Researcher: The target is thioredoxin from Diptera, a small redox protein, and the binder is a 72-residue minibinder.

Target sequence: MVYQVKDKADLDGQLTKAAGKLVVLDFFATWCGPCKMISPKLVELSAQYPDSVVILKIDVDDCEDIAMEYNISSMPTFVFLKNGDKIQEFAGANATRLEDVIKANI

Starting binder: QSDEELAEEIMRLMEEVERRADIRRHRIRINYYQELLEAVERGDEEAIEEMKLNRKEWEEFRDLLRRLLREQ

Computed backbone of the complex, before any changes:
């Protein structure tokens, strides 16, 4: 599942629904070329692990408060959460690394 | 306007914006392009290609910087 978060309350609800799963936060922007290029890979990975992975897209322009809370400074940034705990974070549109981190934590 | 001329204009505009404008709402976008421009100056081929493939987004950023300076 790939879902675009509407606001902070929506994020909190999605995190609650995803209890027990690996949550991948994808911080992106519409003006970010690499963010657009990696987007199909996110759909693919979500489809490969539908019961284990939830991918939540966060537009840094629409959700400035969320981006500030997570100290986002570059695009794309992927934050990996499990049961509310951040387990890893990296920036950059590295599809291989994205897949490797997902596989290691499901 | 060539990609090189656009990059030079954006660098000049960013320097002026840093001195004169309230950029808190645009910090992430400014940091993104600042890192890309630094990489272009180093000759990073991925950054140069990103500028070529996403020329429209770079032009929109230039227009944003021009607007921020006008609003001072």
């Amino acid at each position: 599942m790939v879902y675009q978060v509407k606001d902070k309350a929506d994020l909190d609800g999605q995190l609650t629904k995803a209890a027990g799963k690996l949550v991948v936060l994808d911080f992106f922007a519409t003006w970010c070329g690499p963010c657009k290029m990696i987007s199909p890979k996110l759909v693919e990975l979500s489809a490969q692990y539908p019961d284990s992975v939830v991918i939540l897209k966060i537009d840094v322009d629409d959700c400035e408060d969320i981006a500030m809370e997570y100290n986002i400074s570059s695009m794309p940034t992927f934050v990996f959460l499990k049961n509310g705990d951040k387990i890893q974070e990296f920036a950059g549109a590295n599809a291989t690394r994205l897949e490797d981190v997902i596989k290691a934590n499901i | 306007q060539s990609d090189e001329e656009l990059a030079e204009e954006i660098m000049r505009l960013m320097e002026e914006v840093e001195r004169r404008a309230d950029i808190r709402r645009h910090r992430i976008r400014i940091n993104y392009y600042q890192e890309l421009l630094e990489a272009v100056e180093r000759g990073d081929e991925e950054a140069i290609e990103e500028m070529k493939l996403n020329r429209k987004e770079w032009e929109e950023f230039r227009d944003l910087l021009r607007r921020l300076l006008r609003e001072q």

Where does the binder sit?

Modeller: At the surface around target W31, C32 and P34, which it meets with its second, third and fourth helices. Every structure and every verdict on binding here comes from computation, not experiment. Each candidate is compared with the parent, meaning the best design so far.

Researcher: Binder E50, in helix 3, rests against target P34. What does E50N do?

Modeller: It gives a predicted loss, so the starting design stays. The candidate has no reliable placement on the target, leaving no contacts to interpret. Removing the negative charge may matter, but that is an inference.

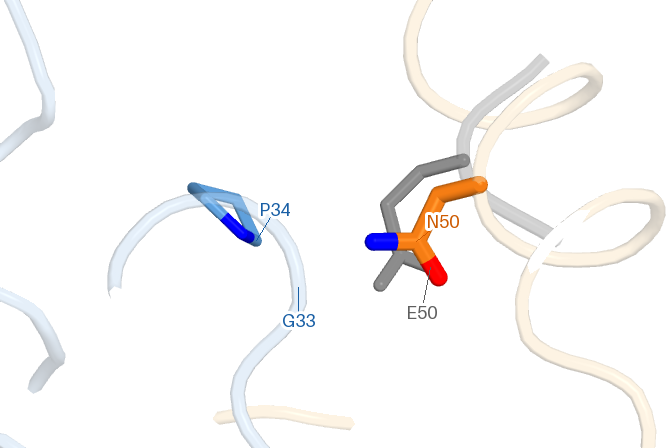
E50N near target G33 and P34, with the old side chain gray, the new one orange and target residues blue. Each close-up shows one of several predicted models, with close polar atoms joined by dashes; the text counts only contacts that most of the models share.

Researcher: Q34K/E50D shortens that same glutamate and changes binder Q34, a helix 2 residue with no consistent target contact. How does it fare?

Modeller: The modelled interface improves, and this becomes the parent. Binder K34 makes no lasting contact either, D50 just grazes target G33 and P34, and binder I28 loses target I72. These contacts don't explain the gain, and neither mutation can be credited alone.

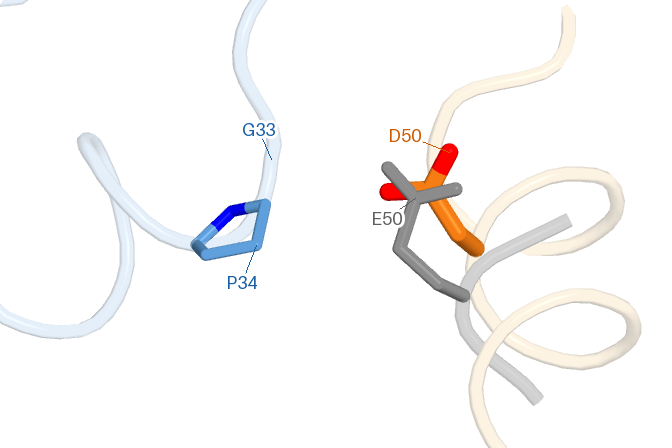
E50D beside target G33 and P34.

Researcher: Binder N54, in a loop, hydrogen-bonds to target K36. What about N54F?

Modeller: That is a predicted gain, and it is carried forward. F54 lies against target G33, P34 and M37. The binder shifts: its I28 trades target M75 for W31, its E57 trades target W31 for G33, and its Y32 leaves target C32. Covering a nonpolar patch with a ring is probably worth more than the old hydrogen bond, especially as glycine leaves room for a close approach.

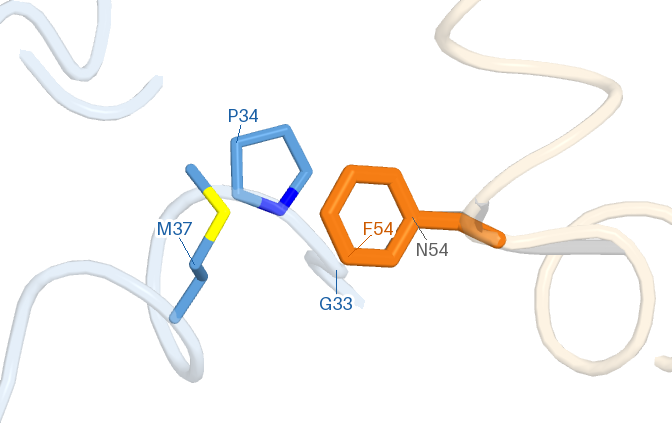
N54F with target G33, P34 and M37, the old binder superimposed on the new pose.

Researcher: Binder I28, in helix 2, now touches target W31 and V60, while binder D50 grazes target P34. What happens with I28L/D50E?

Modeller: The pair is predicted to be harmless but brings no gain, so the parent stays. L28 keeps only target V60, E50 still skims target P34, and binder Y33 loses its packing against target W31. Similar side chains seem tolerable here, at least in combination.

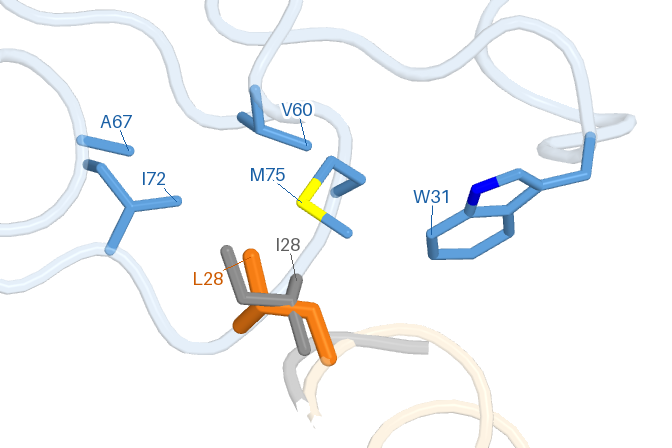
I28L among target W31, V60, A67, I72 and M75.

Researcher: And F54V, replacing the loop ring that covers target G33, P34 and M37?

Modeller: The modelled interface deteriorates sharply, and F54 is kept. No dependable bound arrangement emerges. Valine is hydrophobic too, but it is short and branches near the backbone, so it probably cannot span the patch.

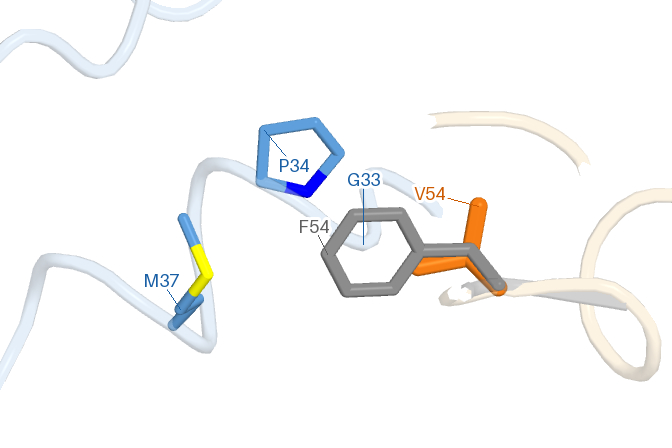
F54V superimposed on the parent's pose, with target G33, P34 and M37.

Researcher: I28L/R29L changes neighbours in helix 2. Both original residues touch target W31, and I28 also meets target V60. What is the result?

Modeller: A large predicted loss, with no trustworthy pose to inspect. Since I28L is tolerated alongside D50E, suspicion falls on R29L, though it isn't isolated. Arginine can lay its long chain and flat charged tip along a tryptophan, which leucine may be unable to mimic.

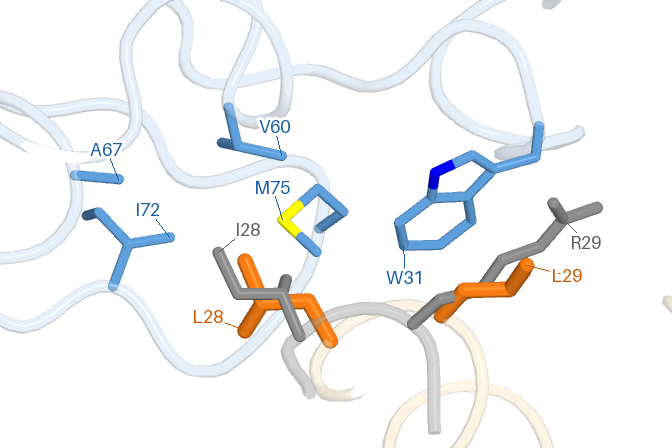
I28L/R29L with target W31, V60, A67, I72 and M75.

Researcher: Binder Y32, also in helix 2, sits against target W31 and M75. How does Y32W compare?

Modeller: It is predicted to be harmful. W32 keeps both partners and adds target C32, P34 and S74, but binder Y33 comes off target W31. The larger ring may disturb its neighbour's fit, so touching more of the target need not make a better interface.

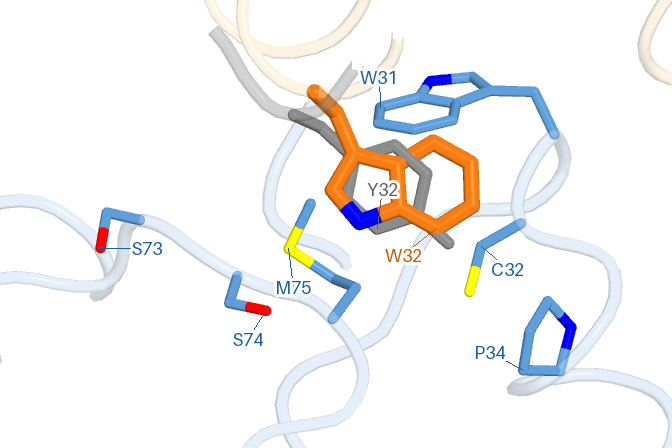
Y32W with target W31, C32, P34, S73, S74 and M75.

Researcher: That helix 2 neighbour, Y33, leans on target W31 in the parent. What does Y33K give?

Modeller: The predicted loss is large. K33 hardly reaches target W31, and a new hydrogen bond from binder Y32 to the backbone of target M75 doesn't compensate. A flexible lysine probably cannot replace the broad face that tyrosine offers the tryptophan.

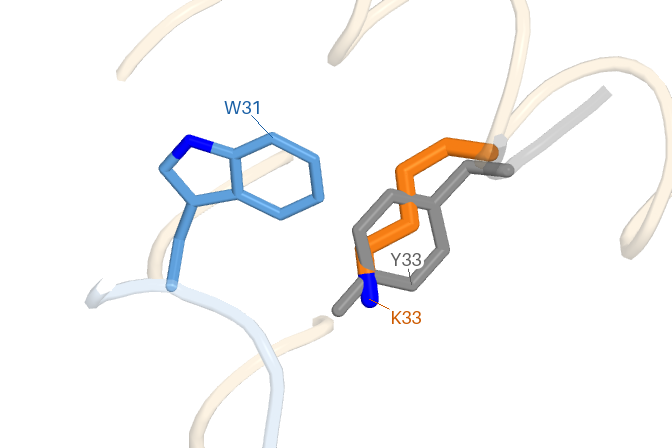
Y33K beside target W31.

Researcher: Take R29E/Y32V. Binder R29 contacts target W31, and binder Y32 contacts target W31 and M75. How does that candidate do?

Modeller: The modelled interface deteriorates. Both new residues keep those partners, and V32 adds target S74, but the binder moves. Its N31 and Y33 hydrogen-bond to the backbones of target S73 and W31 respectively, and its E35 to target S74. Meanwhile binder I28, F54 and E57 lose target V60, P34 and G33, in that order. The polar bonds apparently don't repay the lost packing, though I can't divide the blame between the mutations.

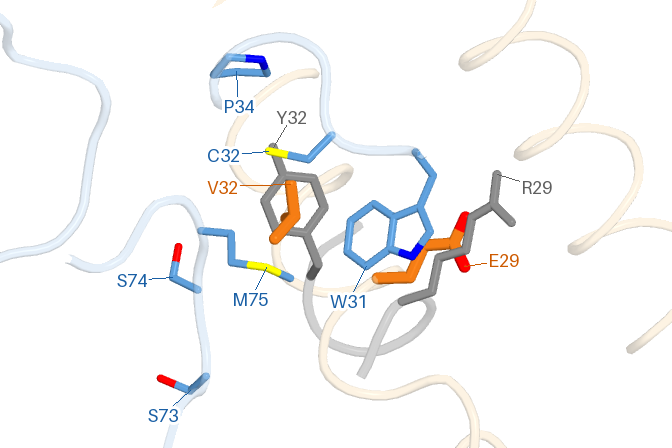
R29E/Y32V with target W31, C32, P34, S73, S74 and M75.

Researcher: What about R29K alone, swapping the arginine against target W31 for another positive residue?

Modeller: It is a predicted loss, so arginine stays. K29 still lies against target W31, and binder Y33 gains a hydrogen bond to that residue's backbone. The contacts don't account for the result. Perhaps arginine's flat guanidinium group suits the ring better than lysine's compact amine.

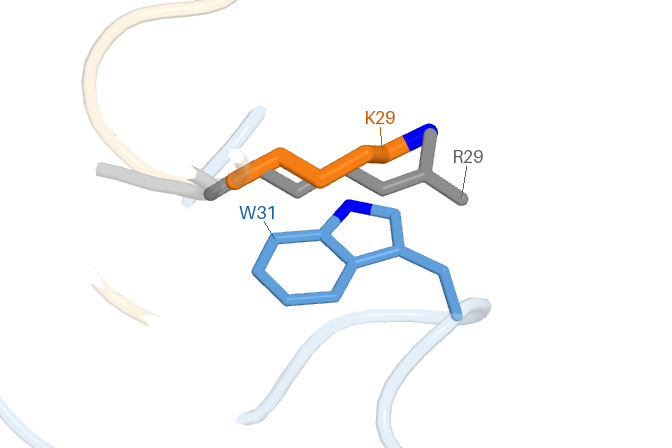
R29K beside target W31.

Researcher: Back in helix 3, binder D50 only brushes target P34. What comes of D50F?

Modeller: It is predicted to be very harmful. F50 settles on target P34 and M37. Binder I28 gains target M75, binder Y32 gains target C32, and binder N31 bonds to the backbone of target S73. However, binder I28 and Y33 both lose target W31, and binder F54 loses target P34. The new ring may compete with F54 for one patch, and it also removes the acidic group.

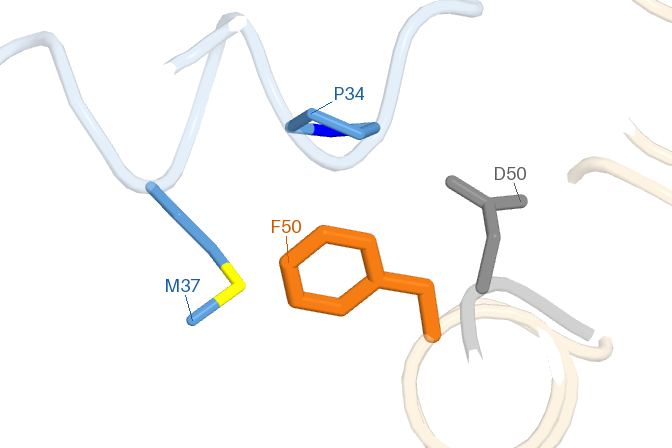
D50F with target P34 and M37.

Researcher: F54S puts serine at the loop position that meets target G33, P34 and M37. What follows?

Modeller: A large predicted loss, and the binder's placement becomes uncertain. A small polar side chain would presumably leave most of that nonpolar surface uncovered.

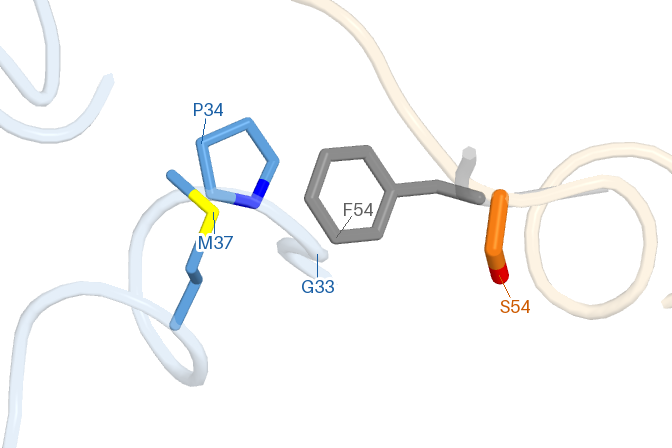
F54S superimposed on the parent's pose, with target G33, P34 and M37.

Researcher: And Y33E, placing an acid where the binder's tyrosine rests on target W31?

Modeller: Here the modelled interface deteriorates badly. E33 makes only glancing contact with target W31. Since lysine and glutamate both do poorly, the missing ring is a likelier cause than the sign of the charge.

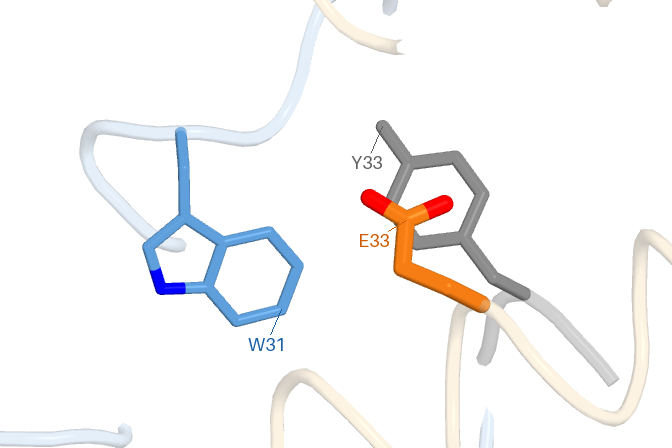
Y33E beside target W31.

Researcher: Y32K/F54M changes the helix 2 tyrosine on target W31 and M75, plus the loop phenylalanine on target G33, P34 and M37. Where does that land?

Modeller: Far below the parent, a large predicted loss without a credible pose. Two flexible chains may fit less snugly than two rings, but their separate effects are unknown.

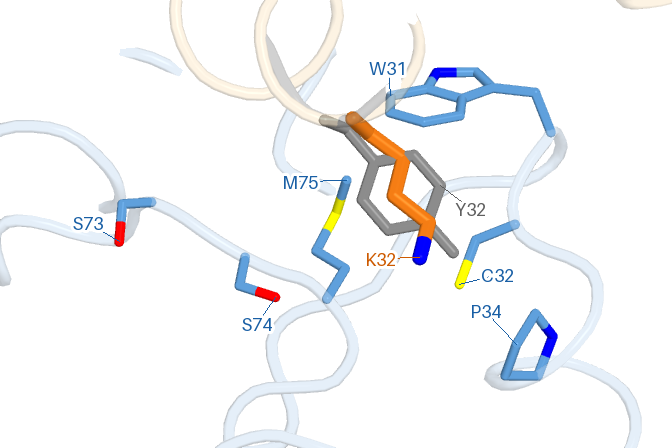
Y32K with target W31, C32, P34, S73, S74 and M75.

Researcher: Y32L/F54L replaces the same two residues, with those same target partners, by leucines. How does it turn out?

Modeller: This pair is predicted to be strongly harmful, and again the binder can't be placed reliably. Leucine is nonpolar, so hydrophobicity alone seems insufficient at one or both positions. Ring shape and size probably count too.

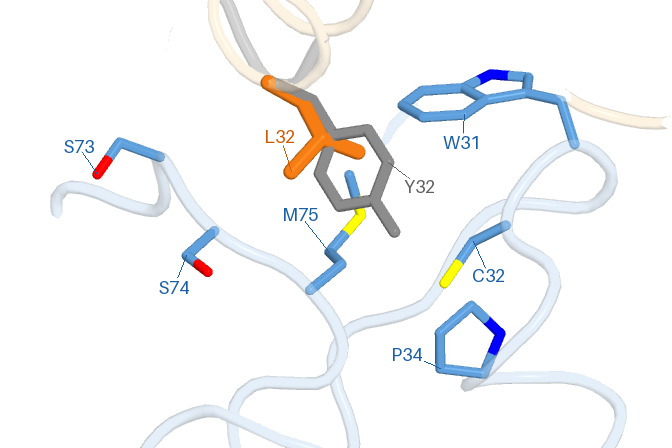
Y32L superimposed on the parent's pose, with target W31, C32, P34, S73, S74 and M75.

Researcher: Binder L53, in helix 3, has no regular contact with the target. What does L53R do?

Modeller: It is predicted to be helpful, and this candidate becomes the parent. R53 packs against target M37, which binder F54 also touches. Arginine's longer chain probably reaches surface that leucine cannot, extending the interface without displacing other contacts.

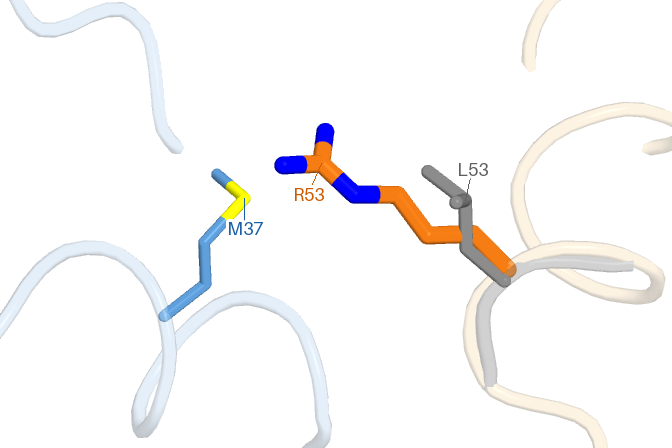
L53R beside target M37.

Researcher: Binder E35, in helix 2, lightly touches target S73. What about E35Q?

Modeller: The modelled interface is about as good as before, so E35 stays. Q35 brushes target S73 and S74. With such marginal contact, the choice between acid and amide seems to matter little.

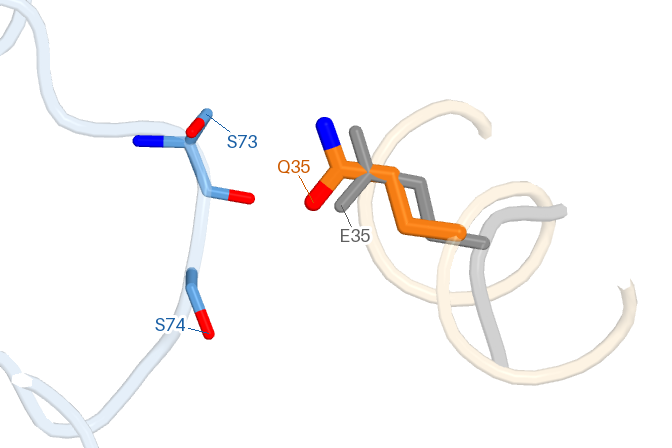
E35Q with target S73 and S74.

Researcher: Which design is best overall?

Modeller: The one carrying Q34K/E50D/L53R/N54F. It shows a large predicted gain over the start, and its interface is modelled with confidence.

Final binder: QSDEELAEEIMRLMEEVERRADIRRHRIRINYYKELLEAVERGDEEAIEDMKRFRKEWEEFRDLLRRLLREQ

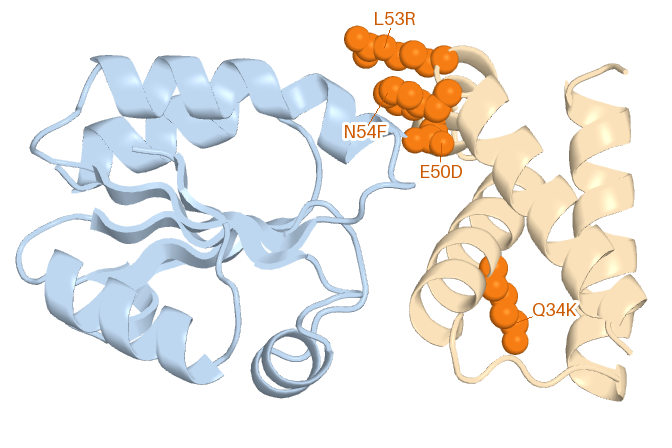
The whole final complex, with the target pale blue, the binder pale orange and side chains that differ from the start as orange spheres.

Researcher: So what does this target want from a binder?

Modeller: The predictions favor covering two neighbouring surfaces. The first centres on target W31, met by binder I28, R29, Y32 and Y33, with I28 extending to target V60 and Y32 to target M75. They favor a branched hydrophobic residue at binder position 28, arginine over lysine at 29, and tyrosines at 32 and 33.

The second is target G33, P34 and M37, where the preferred arrangement is phenylalanine at binder position 54 with a long arginine at 53. Alongside, binder E57 forms a salt bridge with target K36, though no candidate tests its value. Binder position 50 does best with an acid, while 35 accepts an acid or an amide.

The predictions argue against small side chains at binder position 54, either charge at 33, tryptophan at 32, phenylalanine at 50, and removing the rings at 32 and 54 together. They also disfavor new contacts that come at the expense of existing packing on these two surfaces.